Designing a nanobody against a bacterial YchJ-like protein

The target is a bacterial YchJ-like middle NTF2-like domain-containing protein: MSQCPCGSGKALDACCGPVLSGEVSAPTAEVLMRSRYCAFVTGAVDFLTESLHPAHRHDHDAAATRRWAEQSDWMGLEIVSIEAGGEGDEEGKVEFIATFKEKGMVRRHHEMSSFKKDQGRWYFVDGKMVLPETQVHEGPKVGRNDPCPCGSGKKFKKCCGR

The starting nanobody, numbered sequentially like the target, is: QVQLAETGGGLVQPGGARTLSCAASESIFSDARMGWYRQAPGKPRELVAEISPDGEIIYGDSLKGRFTISRDNAANTVNLQMNNLAPEDTALYYCNAARFKKFTASEYWGQGTQVTVSS

Nothing here is measured; every structure and every effect on binding is a prediction.

1. Binder R33 in CDR1 pairs with target E102. In CDR3, binder F100 rests on target W68, and binder K102 pairs with target D59. Does R33Y/F100R/K102A send binding up, down, or leave it flat? Result: Up, by prediction, and this becomes the baseline. The pose shifts: Y33 meets target R107, R100 takes over the E102 salt bridge, and A102 keeps the backbone hydrogen bonds to target R36 and E111. The lysine seems dispensable, though no substitution can be credited alone.

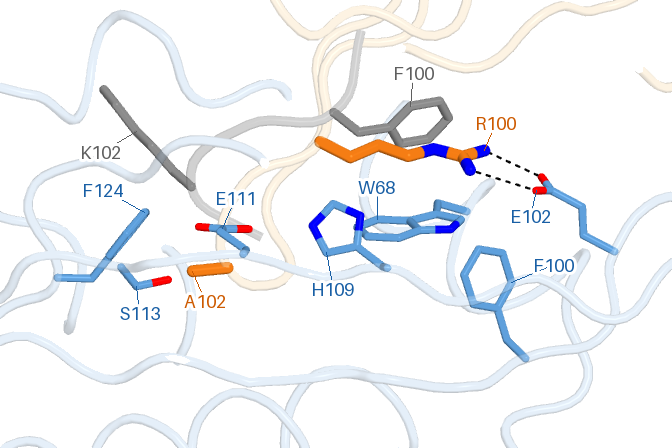
K102A and F100R near target W68, E102 and F124, with old side chains gray, new ones orange and target residues blue. Each close-up shows one of several predicted models, with close polar atoms joined by dashes; some don't hold up in repeat predictions, and the text doesn't count them.

2. Binder D31 hydrogen-bonds to the backbone of target M129, while E50 in CDR2 pairs with target K103 and R107. How does D31I/E50F alter recognition? Result: Predicted recognition worsens, and the baseline stays. I31 only grazes M129, and F50 hardly reaches target E102. The hydrophobic replacements probably surrender polar bonds for too little packing.

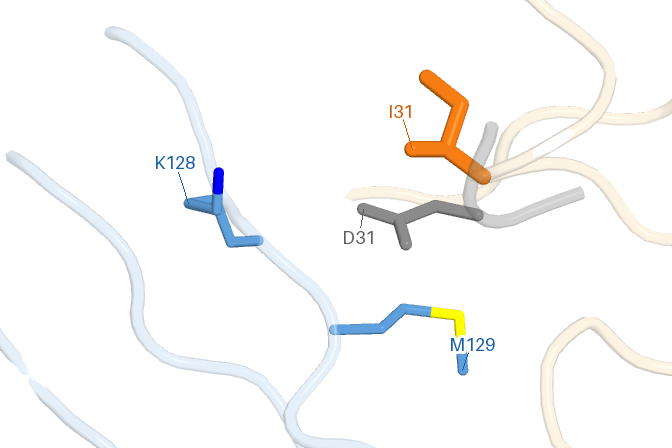
D31I beside target K128 and M129.

3. Binder R100 touches target W68 and E102 but sits near the positive R107; binder A105 lies against target A64. Should R100I/A105V be avoided? Result: No, it boosts predicted binding and is carried forward. I100 contacts target W68 and H109, adding a backbone hydrogen bond to the latter, while V105 packs against target A64, T65 and W68. Better burial of the tryptophan and less charge repulsion may both help.

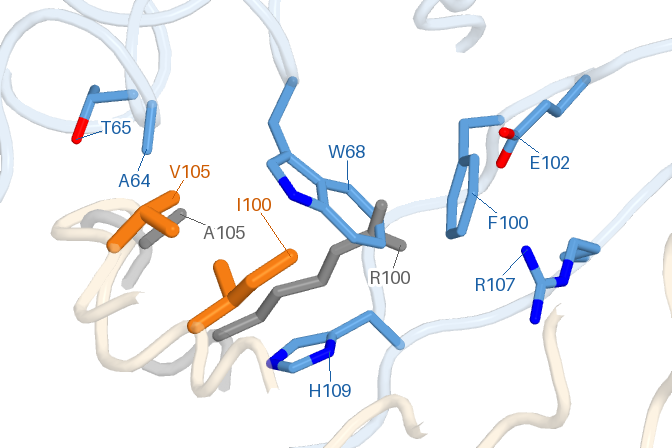
A105V and R100I among target A64, T65, W68 and H109.

4. Binder D31 touches target M129, and binder Y33 lies against target W68 and R107 while hydrogen-bonding to H109. Is binding up, down, or flat with D31Q/Y33K? Result: Down in the model, so the baseline holds. Q31 preserves the M129 contacts. K33 pairs with target E102 but lets go of R107 and H109, and binder I100 also loses its H109 bond. The salt bridge apparently cannot cover those losses.

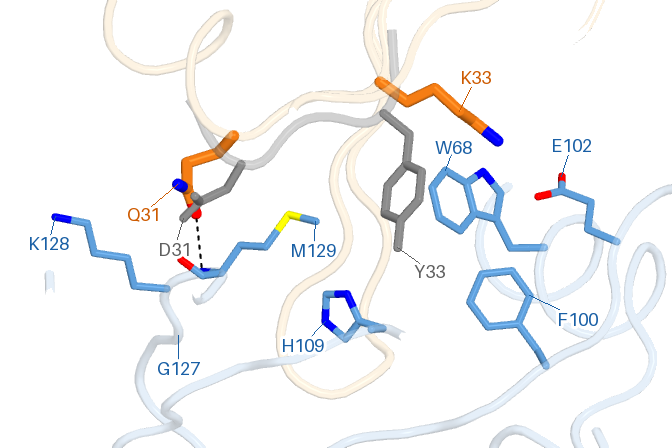
Y33K and D31Q with target W68, E102, H109 and M129.

5. Binder F103 fills a pocket of target M33, Y37, F40, W74, L77, F96 and A98. Its loop neighbours A102 and V105 touch target F124 and W68, respectively. What does A102S/F103M/V105L do to recognition? Result: Predicted recognition worsens sharply, and the variant is dropped. S102 adds a hydrogen bond to target R36, but M103 misses W74, L77 and A98, and L105 loses packing against target T65. An underfilled pocket is one plausible cause.

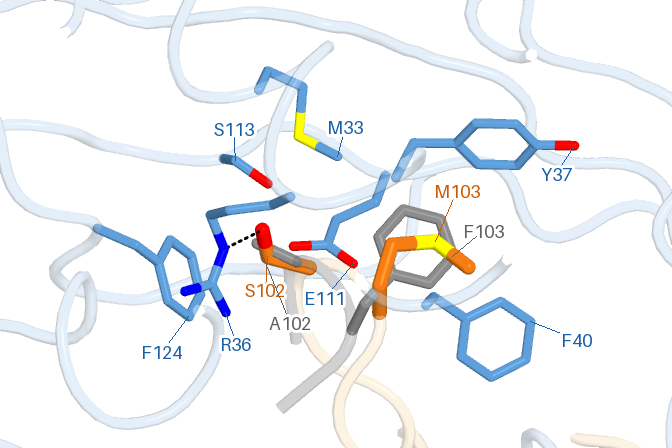
F103M and A102S near target M33, R36, Y37 and F40.

6. Binder I58 in CDR2 lies against target E102, K103 and R107. Should I58N be avoided? Result: Yes, predicted binding drops, so isoleucine stays. N58 hydrogen-bonds to E102 but leaves the other two. Long charged side chains have hydrocarbon stems, which may suit a nonpolar partner better.

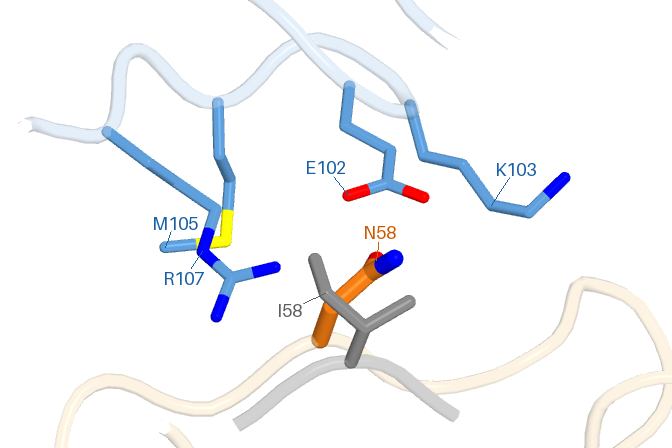
I58N beside target E102, K103, M105 and R107.

7. Binder I58 touches that charged patch, F103 occupies the pocket, and S106 hydrogen-bonds to the backbone of target D59. Up, down, or flat for I58V/F103P/S106R? Result: Far down, by prediction, and the baseline stands. The model cannot place this binder reliably, so contacts offer no explanation. Proline could plausibly both empty the pocket and distort CDR3.

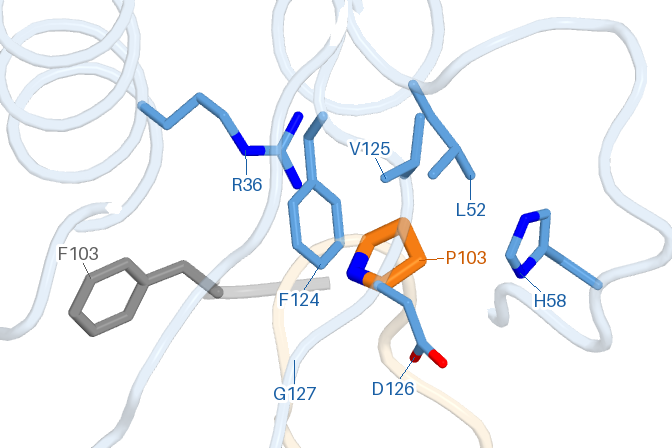
F103P laid onto the earlier design's pose, near target R36, L52 and F124.

8. Binder P53 in CDR2 touches target M129, and binder F103 sits among the pocket's hydrophobic side chains. How does P53L/F103R change recognition? Result: Modelled recognition is much worse, and neither substitution is kept. In a shifted pose, L53 meets target L131, while R103 lies outside the pocket, pairing with target D59 and D126. Its charge is probably too costly to bury.

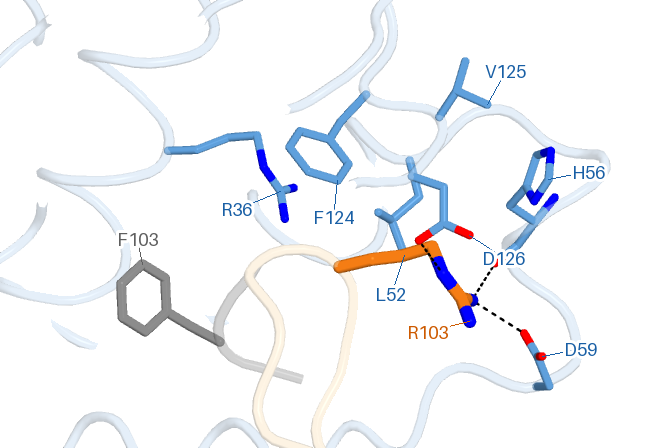
F103R with the old binder laid onto the new pose, near target L52, D59 and D126.

9. Binder S52 in CDR2 skims target R107, while binder F103 fills the pocket and S106 bonds to target D59. Should S52N/F103Y/S106R be avoided? Result: Yes, predicted binding drops steeply, leaving the baseline in place. N52 remains marginal, and R106 gains a salt bridge to D59. Y103 stays in the pocket but loses target W74 and L77. Its hydroxyl may fit poorly there, although the other substitutions could contribute.

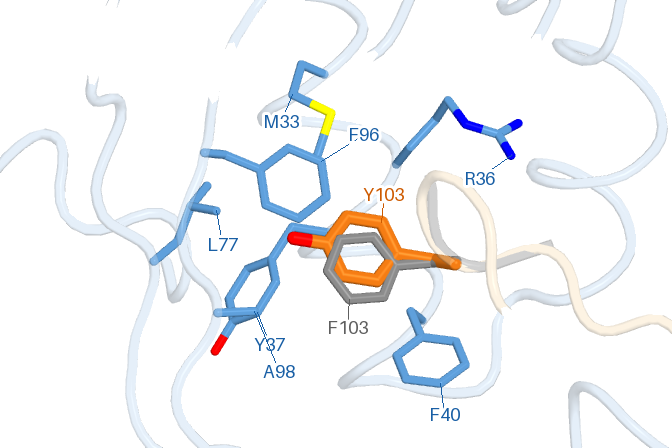
F103Y among target M33, Y37, F40, L77 and F96.

10. Binder Y33 and I100 both contact target W68 and H109, and binder S106 holds the backbone of target D59. Does Y33V/I100S/S106R move binding up, down, or not at all? Result: Far down in the prediction, so it is discarded. V33 has no lasting contact, S100 keeps W68 but loses H109, and R106 touches D59 without the hydrogen bond. Smaller side chains likely leave the W68 and H109 surface poorly covered.

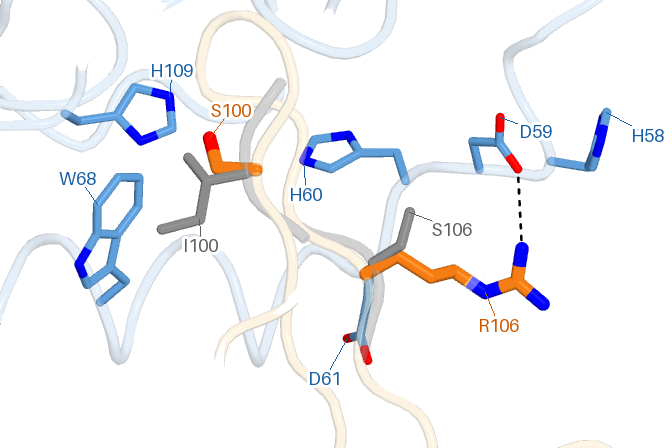
I100S and S106R near target D59, W68 and H109.

11. Binder S30 in CDR1 makes no consistent contact with the target. How does S30R affect recognition? Result: Predicted recognition is essentially unchanged, and serine stays. R30 merely brushes target K128, M129 and L131, suggesting that this position is too peripheral to matter much.

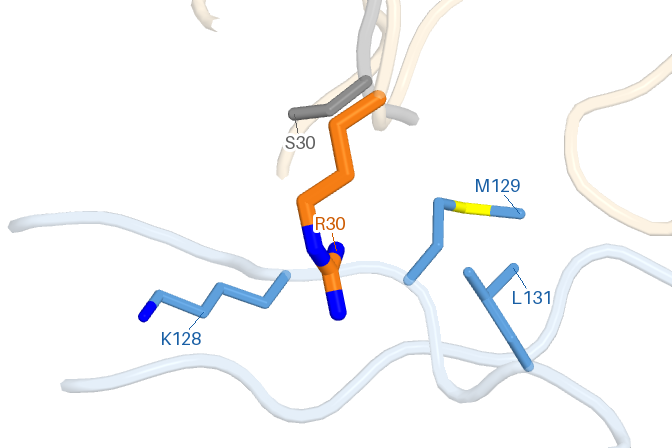
S30R beside target K128, M129 and L131.

12. Binder I58 rests on target E102, K103 and R107, while E107 in CDR3 forms a salt bridge with target R67. Should I58R/E107M be avoided? Result: Yes, computed binding falls a long way, and the baseline remains. R58 pairs with E102 but brings positive charge close to K103 and R107. M107 touches target D61 and A64 but cannot pair with R67. Both electrostatic changes may hurt.

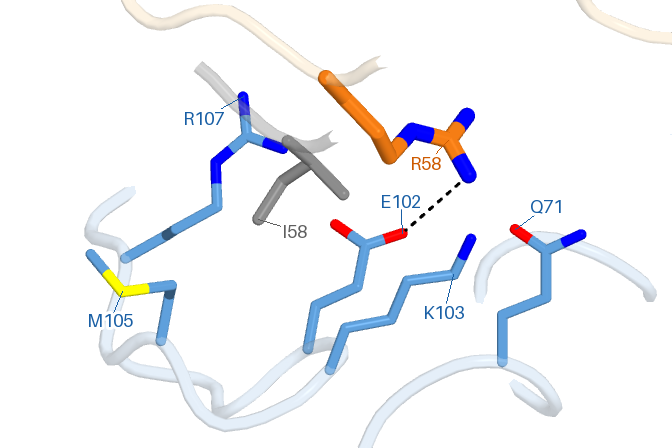
I58R near target E102, K103 and R107.

13. Binder Y33 contacts target W68, R107 and H109; T104 in CDR3 hydrogen-bonds to target R36 and touches H60. Is Y33W/T104S up, down, or flat? Result: Predicted binding is down, and the variant is set aside. S104 adds a hydrogen bond to H60, while W33 retains only R107. The bulkier ring probably cannot reproduce tyrosine's fit.

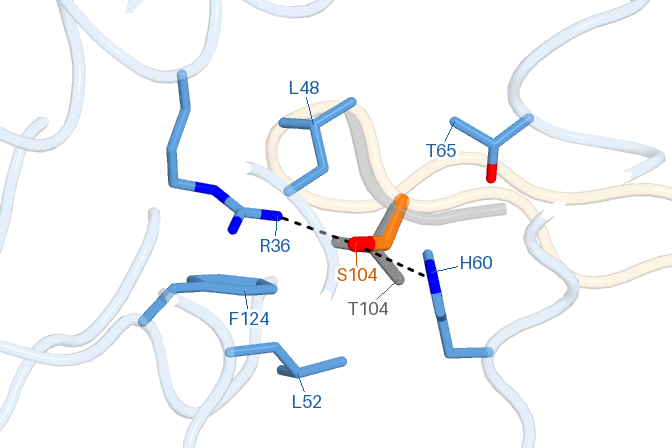
T104S near target R36, H60 and F124.

14. Binder E56 in CDR2 makes only glancing contact with target V106, R107 and R108. How does E56S alter recognition? Result: Predicted recognition improves, giving a new baseline. S56 hydrogen-bonds to R107 through both backbone and side chain, although binder I58 loses target K103. A short polar residue seems to settle against this strand more readily than glutamate, despite giving up a complementary charge.

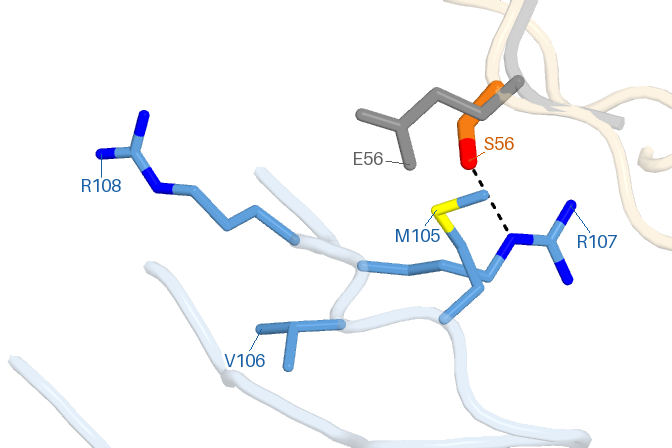
E56S beside target V106, R107 and R108.

15. Binder T104 still bonds to target R36 and leans on H60. Should T104S alone be avoided? Result: Not necessarily; it is predicted to be about neutral, and the baseline keeps threonine. S104 preserves both contacts and adds an H60 hydrogen bond, so the shared hydroxyl may be what counts. This points to Y33W as the likely liability in variant 13.

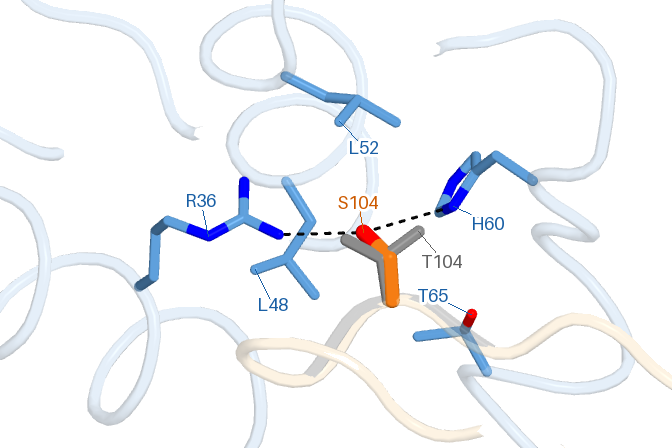
T104S among target R36, L48, L52, H60 and T65.

The best design carries R33Y/E56S/F100I/K102A/A105V, is predicted to bind far better than the start, and has a confidently modelled interface: QVQLAETGGGLVQPGGARTLSCAASESIFSDAYMGWYRQAPGKPRELVAEISPDGSIIYGDSLKGRFTISRDNAANTVNLQMNNLAPEDTALYYCNAARIKAFTVSEYWGQGTQVTVSS

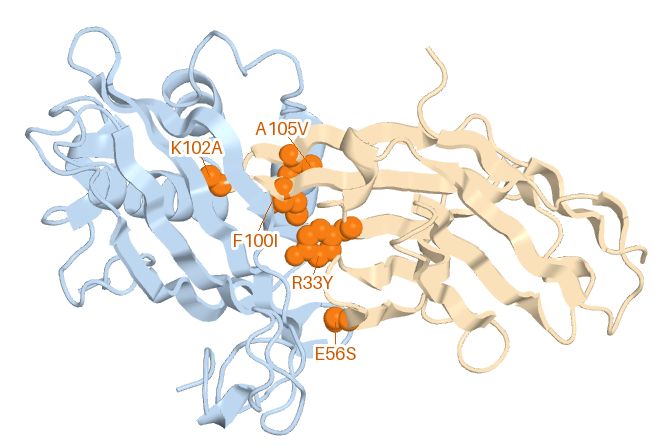
The final complex, with the target pale blue, the binder pale orange and side chains that differ from the start as orange spheres.

The predictions favor a binder anchored by CDR3, with phenylalanine at 103 in the target's hydrophobic pocket. Around it, they favor a small A102 whose backbone bonds to target R36 and E111, a hydroxyl at binder position 104, and branched hydrophobic residues at 100 and 105 against target W68. From the other loops, binder Y33 spans target W68 and H109, while acidic E50, small polar S56 and nonpolar I58 engage target R107.

The predictions argue against asparagine at binder position 58 and probably tryptophan at 33. Every variant that replaces F103 or introduces R106 fares far worse, though always alongside other substitutions. Above all, avoid trading close packing for a new salt bridge or hydrogen bond, an exchange that repeatedly accompanies weaker predicted binding.